Scientist: The target is TsaE, a tRNA threonylcarbamoyladenosine biosynthesis protein from Chitinophaga.

Target sequence: MEWTFSQEELSATAASFWQHYKGQHIFTLEGPMGAGKTTFVKALCAARGVEDATASPTFSIINEYAFSENGQQYSIYHLDLYRLKDEEEAIAAGVEDTLYREHAISFVEWPDIISDLLPPETVRLQLSVLPDKKRLLRVG

Starting minibinder: PEELERRFSEDELRSYARMVANFFRVGREKGLSPEEATEKALARMSRRLNRREVAFVMRRYPEIFEKVPRDEFDAFYRIVAQ

The predicted pose of the binder on its target:
Amino acid sequence: MEWTFSQEELSATAASFWQHYKGQHIFTLEGPMGAGKTTFVKALCAARGVEDATASPTFSIINEYAFSENGQQYSIYHLDLYRLKDEEEAIAAGVEDTLYREHAISFVEWPDIISDLLPPETVRLQLSVLPDKKRLLRVG
Amino acid sequence: PEELERRFSEDELRSYARMVANFFRVGREKGLSPEEATEKALARMSRRLNRREVAFVMRRYPEIFEKVPRDEFDAFYRIVAQ
Repeated sequence: MEWTFSQEELSATAASFWQHYKGQHIFTLEGPMGAGKTTFVKALCAARGVEDATASPTFSIINEYAFSENGQQYSIYHLDLYRLKDEEEAIAAGVEDTLYREHAISFVEWPDIISDLLPPETVRLQLSVLPDKKRLLRVG
Repeated sequence: PEELERRFSEDELRSYARMVANFFRVGREKGLSPEEATEKALARMSRRLNRREVAFVMRRYPEIFEKVPRDEFDAFYRIVAQ
């Protein structure tokens, strides 16, 4: 599945994404630096009703965004593993526990060091920049 | 069993069951034998649940293991419960 979108279409793209993947819990997000991965995650958070979408201090490898849906509290976790060396560091930082938390959705940037921690049903997202400055989001 | 339910919430126990299921499945997909995959899963769980507790969550939450083939689940449980 693919989306091609401009910055003006970002919110609509995020809403459309959730219509297809609302039941999924673990996503990887890959793409070149500067493709807008963090901006896209924030749009996904906003589309689920996260009101405090301003990131906590950027010193954290794991950022948490809370929302309510049908009376249940959920969390979206944005994990940026760029600075970690290996799986052991990721586990020590709480990545493994986060990935398997109930009522949680995770988006993992730079997932290579934790490939063995990811369940087979992990949805892989690729974000790329098109020649006209639009973005292409590809699943798979 | 009742002591485990007092130490951990239902959500925590379900999370542990998902970890157990996933660690076994990943080991099997990488070609480990059922014995090797079980041993690796138990080792990765060791700071959270001991062997007896792993057996308990496997019995308590069978729906979480639905993606594990039945014959492999039976082999996995037999090894854990030894």

All structures and binding effects here are predicted from modelled interfaces, not measured.

Does R to N at binder position 48 make a stronger or weaker binder than the starting design?

Colleague: Weaker, by prediction. This loop arginine forms salt bridges with target E96 and D97, which neutral asparagine cannot do. The variant has no reliable pose, so its contacts are unknown.

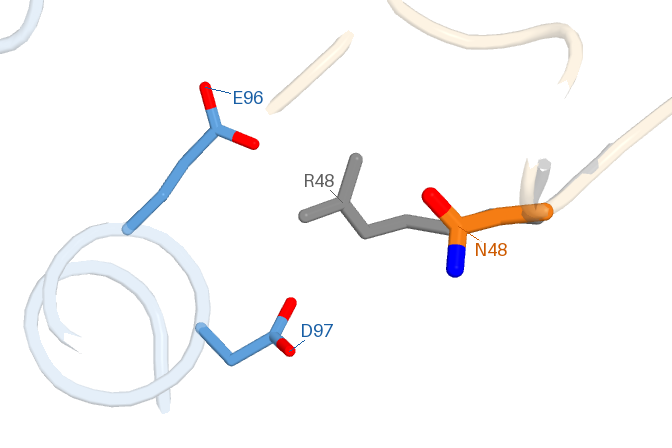
R to N at position 48, overlaid on the earlier pose near target E96 and D97, with the old side chain gray, the new orange and target residues blue. Each close-up shows one of several predicted models, with close polar atoms joined by dashes; some don't hold up in repeat predictions, and the text doesn't count them.

Scientist: How does that substitution together with R to H at position 14 affect recognition?

Colleague: Predicted recognition suffers badly. R14, in the binder's second helix, packs against target E102 and pairs with its charge. Losing charge at both sites may be the cause, though the pose is again uncertain.

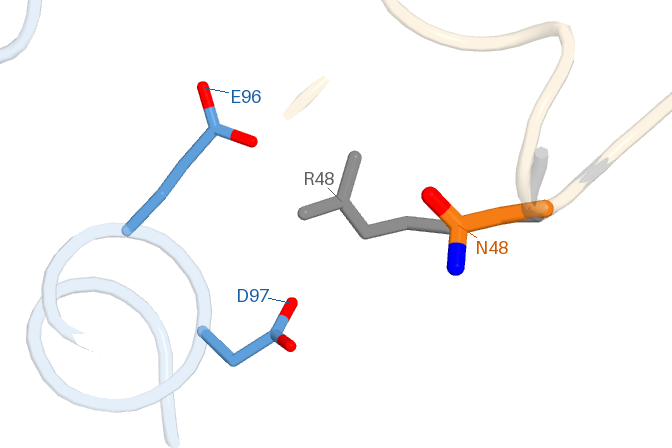
R to N at position 48, overlaid on the earlier pose near target E96 and D97.

Scientist: Is the effect of R to P at position 18 on affinity positive, negative or null?

Colleague: Strongly negative, as modelled. Proline cannot keep R18's salt bridge to target E102 and may also distort the second helix. No dependable pose emerges to separate those explanations.

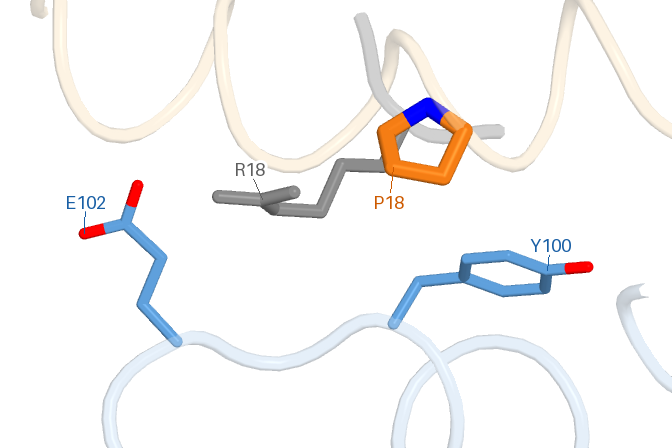
R to P at position 18, with target Y100 and E102.

Scientist: Are F to Y at position 23 and A to S at position 37 together stronger or weaker than the running best?

Colleague: Much stronger in the prediction, and both carry forward. In the second helix, F23 rests against target E96, whereas Y23 hydrogen-bonds to it and packs against target L117. Position 37, in the third helix, has no consistent target contact either way. Elsewhere, binder R44 trades target E96 for D116, binder M19 and V26 gain packing, and binder N22 loses its hydrogen bond to target Y100. The tyrosine is a plausible cause, but neither substitution is isolated.

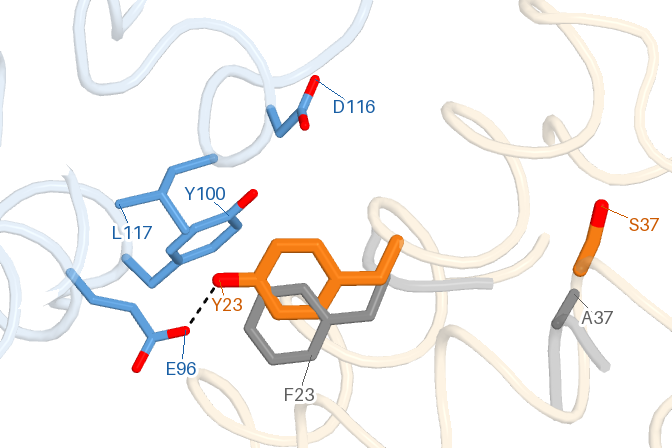
F to Y at position 23 and A to S at position 37, with target E96, Y100, D116 and L117.

Scientist: What does M to K at position 19 do for recognition?

Colleague: It is expected to suffer greatly. Like methionine, lysine lies against target E96 and Y100 from the second helix, and it adds a salt bridge to D97. The contacts don't explain the loss; perhaps partly burying a charge costs more than the bridge repays.

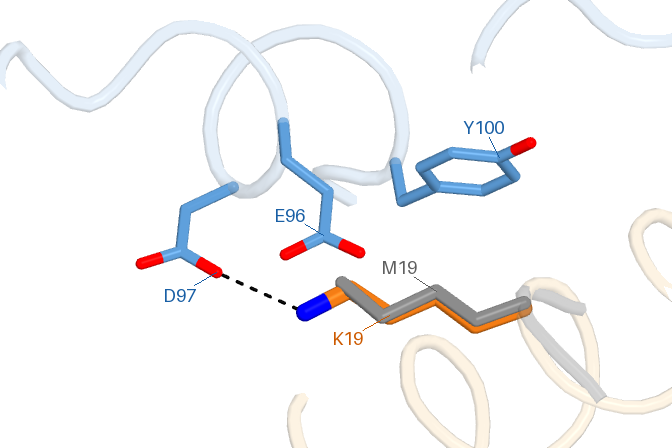
M to K at position 19, with target E96, D97 and Y100.

Scientist: How does affinity respond to N to E at position 22 with Y to N at position 23?

Colleague: The predicted effect is strongly negative, with no trustworthy pose. N22 nestles against target Y100, P119 and P120. Adding an acid near an acidic surface could hurt, as could losing Y23's ring and hydroxyl.

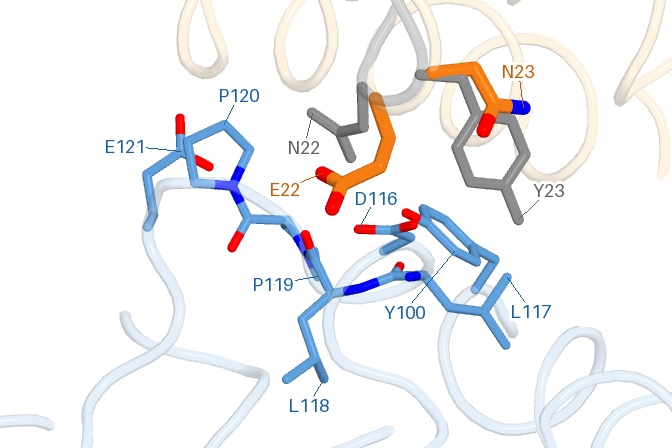
N to E at position 22 and Y to N at position 23, overlaid on the earlier pose near target Y100 and D116 through E121.

Scientist: Is Y in place of R at position 14 stronger or weaker?

Colleague: Far weaker, as computed. Tyrosine still packs against target E102, but the salt bridges to it from binder positions 14 and 18 both vanish. Packing alone apparently cannot replace the charge.

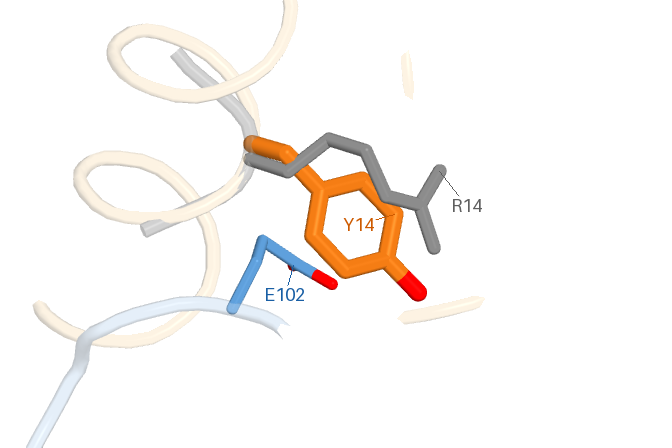
R to Y at position 14, with target E102.

Scientist: Can you explain how R to N at position 25 affects recognition?

Colleague: Modelled recognition suffers. This second-helix position keeps its contact with target P120 but loses the salt bridge to E121. Binder R18 also loses a hydrogen bond to target Y100's backbone, so the cause may not be purely local.

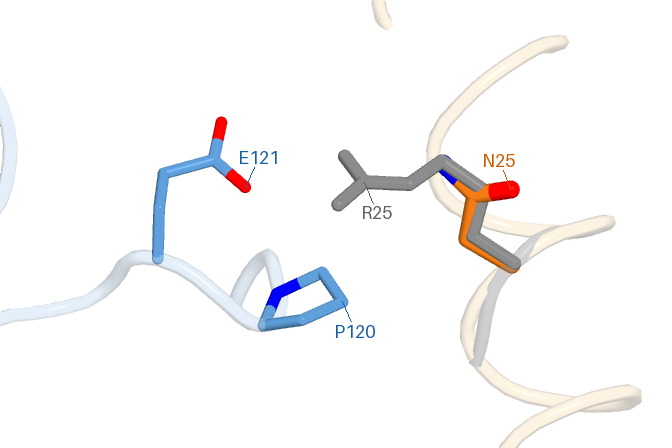
R to N at position 25, with target P120 and E121.

Scientist: Is V to N at position 26 positive, negative or null for affinity?

Colleague: Positive, by prediction, and it joins the running best. Valine, in the second helix, only packs against target P120. Asparagine keeps that contact and hydrogen-bonds to the backbone of target D116 and L118, probably satisfying polar groups that valine cannot.

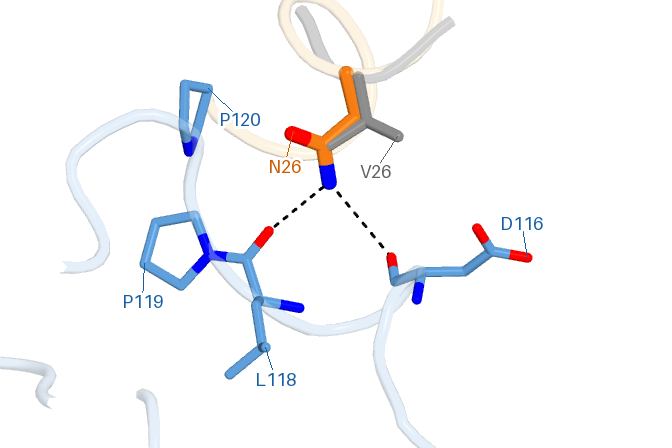
V to N at position 26, with target D116, L118, P119 and P120.

Scientist: Does R to E at position 25 strengthen or weaken binding?

Colleague: It is predicted to weaken it. Glutamate loses the bridge to target E121 and only grazes P120. Binder N22 regains its hydrogen bond to target Y100, but both it and N26 slip off P120, and N26 loses its bond to target L118.

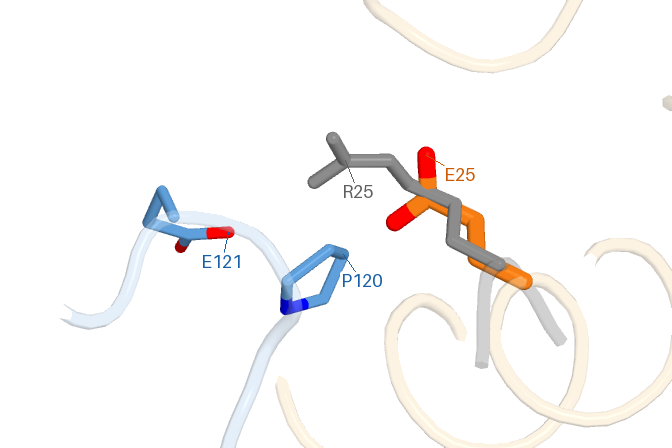
R to E at position 25, with target P120 and E121.

Scientist: How is recognition with R to K at position 48?

Colleague: It looks essentially the same in the model, so arginine stays. Lysine preserves the salt bridges to target E96 and D97, suggesting that positive charge matters more here than its exact shape.

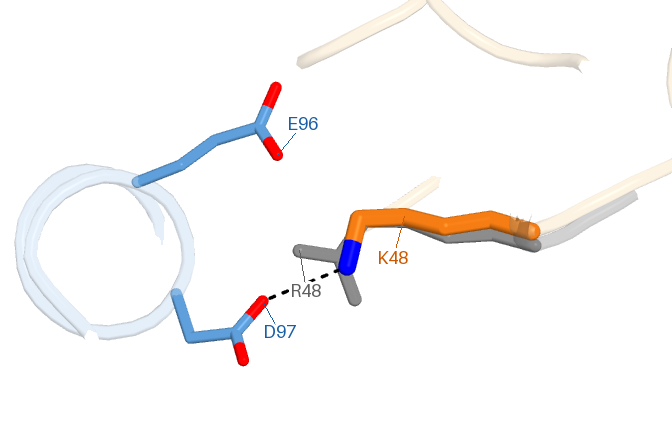
R to K at position 48, with target E96 and D97.

Scientist: What is the effect on affinity of D to Y at position 11 with R to Q at position 14?

Colleague: Strongly negative, as predicted. D11, in the second helix, sits against the like-charged target E102. Tyrosine removes that repulsion but hardly reaches E102, while Q14 has no lasting contact. The lost R14 bridge is a likely contributor, though the pair leaves that unresolved.

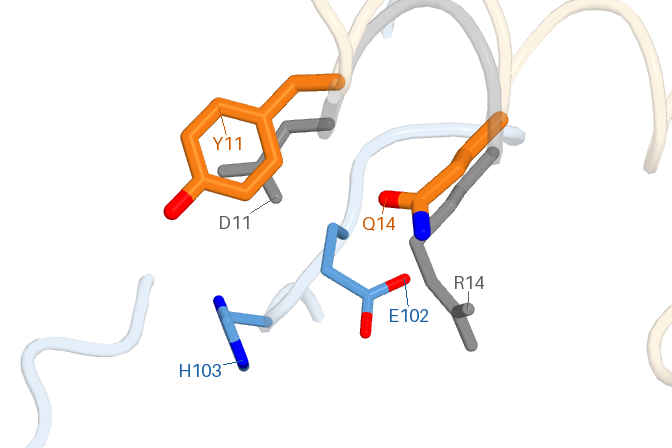
D to Y at position 11 and R to Q at position 14, with target E102 and H103.

Scientist: With N26 now present, is R to N at position 25 stronger or weaker?

Colleague: Weaker again, by prediction. N25 makes no stable target contact, and binder K67 also loses its bridge to target E121. Binder N22 and N26 leave target P120, although N22 gains a hydrogen bond to Y100.

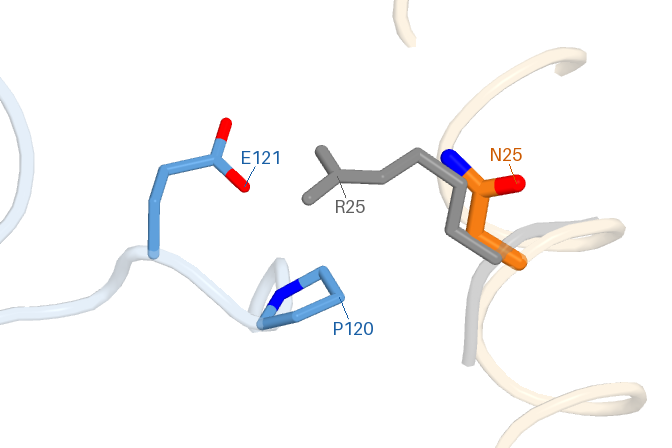
R to N at position 25, with target P120 and E121.

Scientist: How does recognition respond to R to G at position 14 with R to Q at position 25?

Colleague: It is computed to suffer severely. Both salt bridges disappear, and the replacements merely brush target E102 and P120, respectively. Glycine may also loosen the helix. Binder N22 gains hydrogen bonds, but other contacts fade, and neither substitution can be blamed alone.

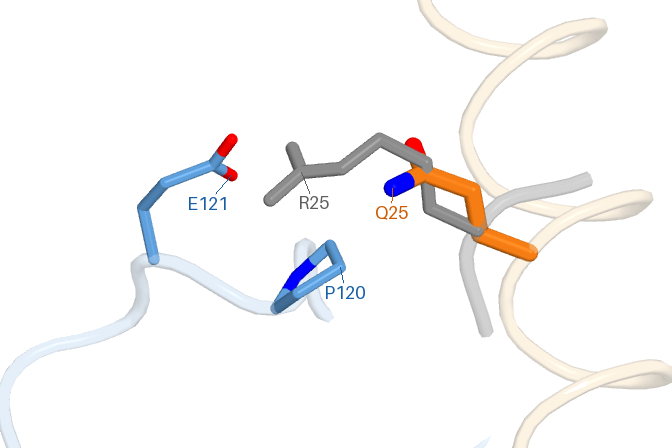
R to Q at position 25, with target P120 and E121.

Scientist: Is R to D at position 48 positive, negative or null?

Colleague: Strongly negative for predicted affinity. Two salt bridges give way to an acid beside target E96. That fits a preference for charge: lysine holds level, asparagine costs something, and aspartate costs a lot.

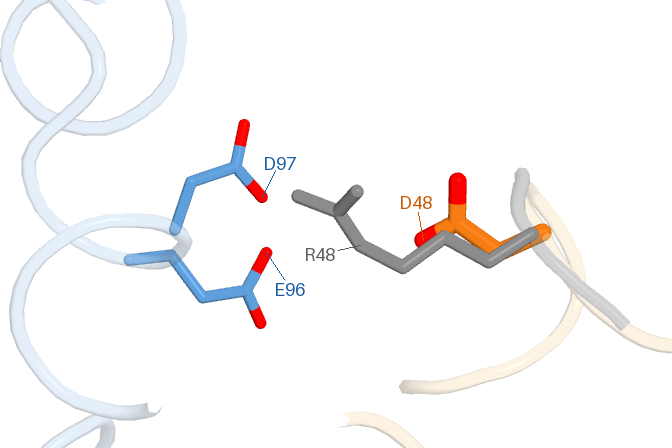
R to D at position 48, with target E96 and D97.

Scientist: Is N to D at position 26 stronger or weaker than the running best?

Colleague: Weaker, as modelled. The backbone hydrogen bonds and the packing against target P120 go. Aspartate has asparagine's shape, but lacks its hydrogen-bond donor and brings a negative charge close to target D116, which probably explains the loss.

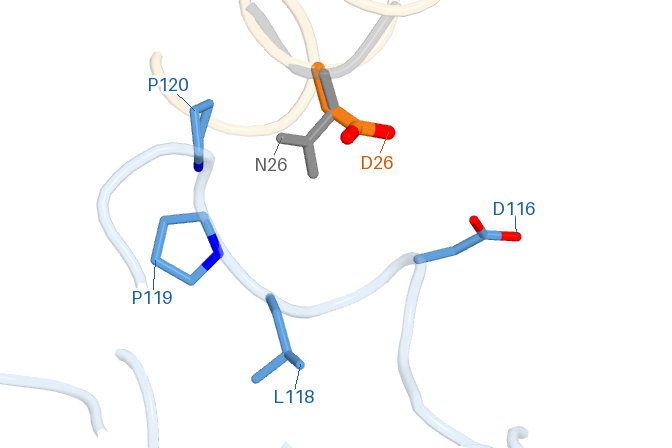
N to D at position 26, with target D116, L118, P119 and P120.

Scientist: What happens to recognition with D to E at position 11?

Colleague: Predicted recognition is essentially unchanged, and aspartate stays. Glutamate still packs against target E102. The close approach of like charges disappears, with no evident benefit.

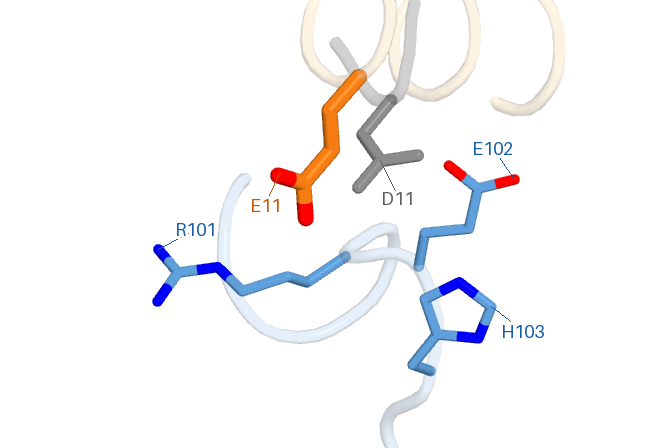
D to E at position 11, with target R101, E102 and H103.

Scientist: And the effect of N to S at position 22 on affinity?

Colleague: Positive in the prediction, so it carries forward. Serine gives up target P120, stays against Y100 and P119, and adds a hydrogen bond to Y100. Its smaller size may let it make that bond without disturbing its neighbours.

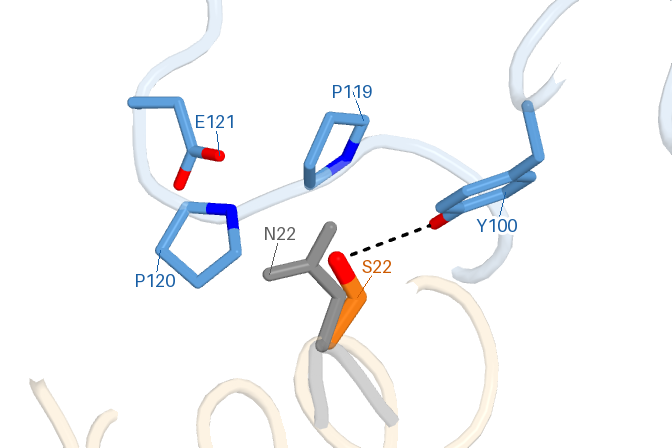
N to S at position 22, with target Y100, P119, P120 and E121.

Scientist: Is R to S at position 25 stronger or weaker?

Colleague: Neither; it is predicted to be about on par, so arginine stays. Serine touches target P120, but the E121 bridge goes and binder N26 leaves P120. That bridge therefore seems dispensable, at least with S22 present. The contacts don't clearly explain why serine is tolerated when asparagine and glutamate are not.

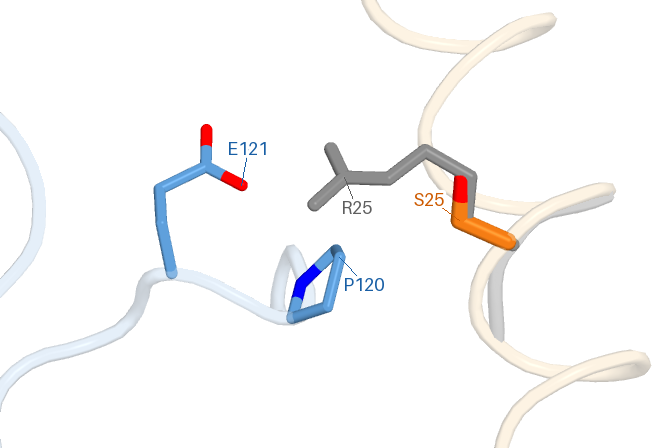
R to S at position 25, with target P120 and E121.

Scientist: Which design is best overall?

Colleague: The one carrying S22, Y23, N26 and S37. It has a confidently modelled interface and is predicted to bind far better than the start.

Final sequence: PEELERRFSEDELRSYARMVASYFRNGREKGLSPEESTEKALARMSRRLNRREVAFVMRRYPEIFEKVPRDEFDAFYRIVAQ

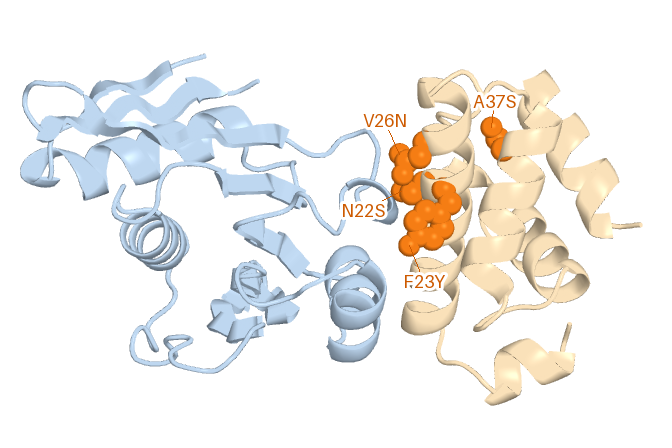
The whole final complex, with the target pale blue, the binder pale orange and side chains that differ from the start as orange spheres.

Scientist: What does this target want from a binder?

Colleague: The predictions favor positive charges facing its acidic residues: binder R14 and R18 at target E102, and arginine or lysine at binder position 48 for target E96 and D97. Binder K30 and R44 add bridges to target D116, and R44 to E87, though neither is varied.

Along the binder's second helix, they favor uncharged side chains: methionine at 19 against target E96 and Y100, a small hydroxyl at 22 for Y100, probably tyrosine at 23 for E96 and L117, and an amide at 26 for the D116 and L118 backbone. Position 11 accepts either acid, and 25 accepts arginine or serine.

They disfavor acids at binder positions 25, 26 and 48, asparagine at 25 or 48, lysine at 19, proline at 18, and giving up the arginine at 14.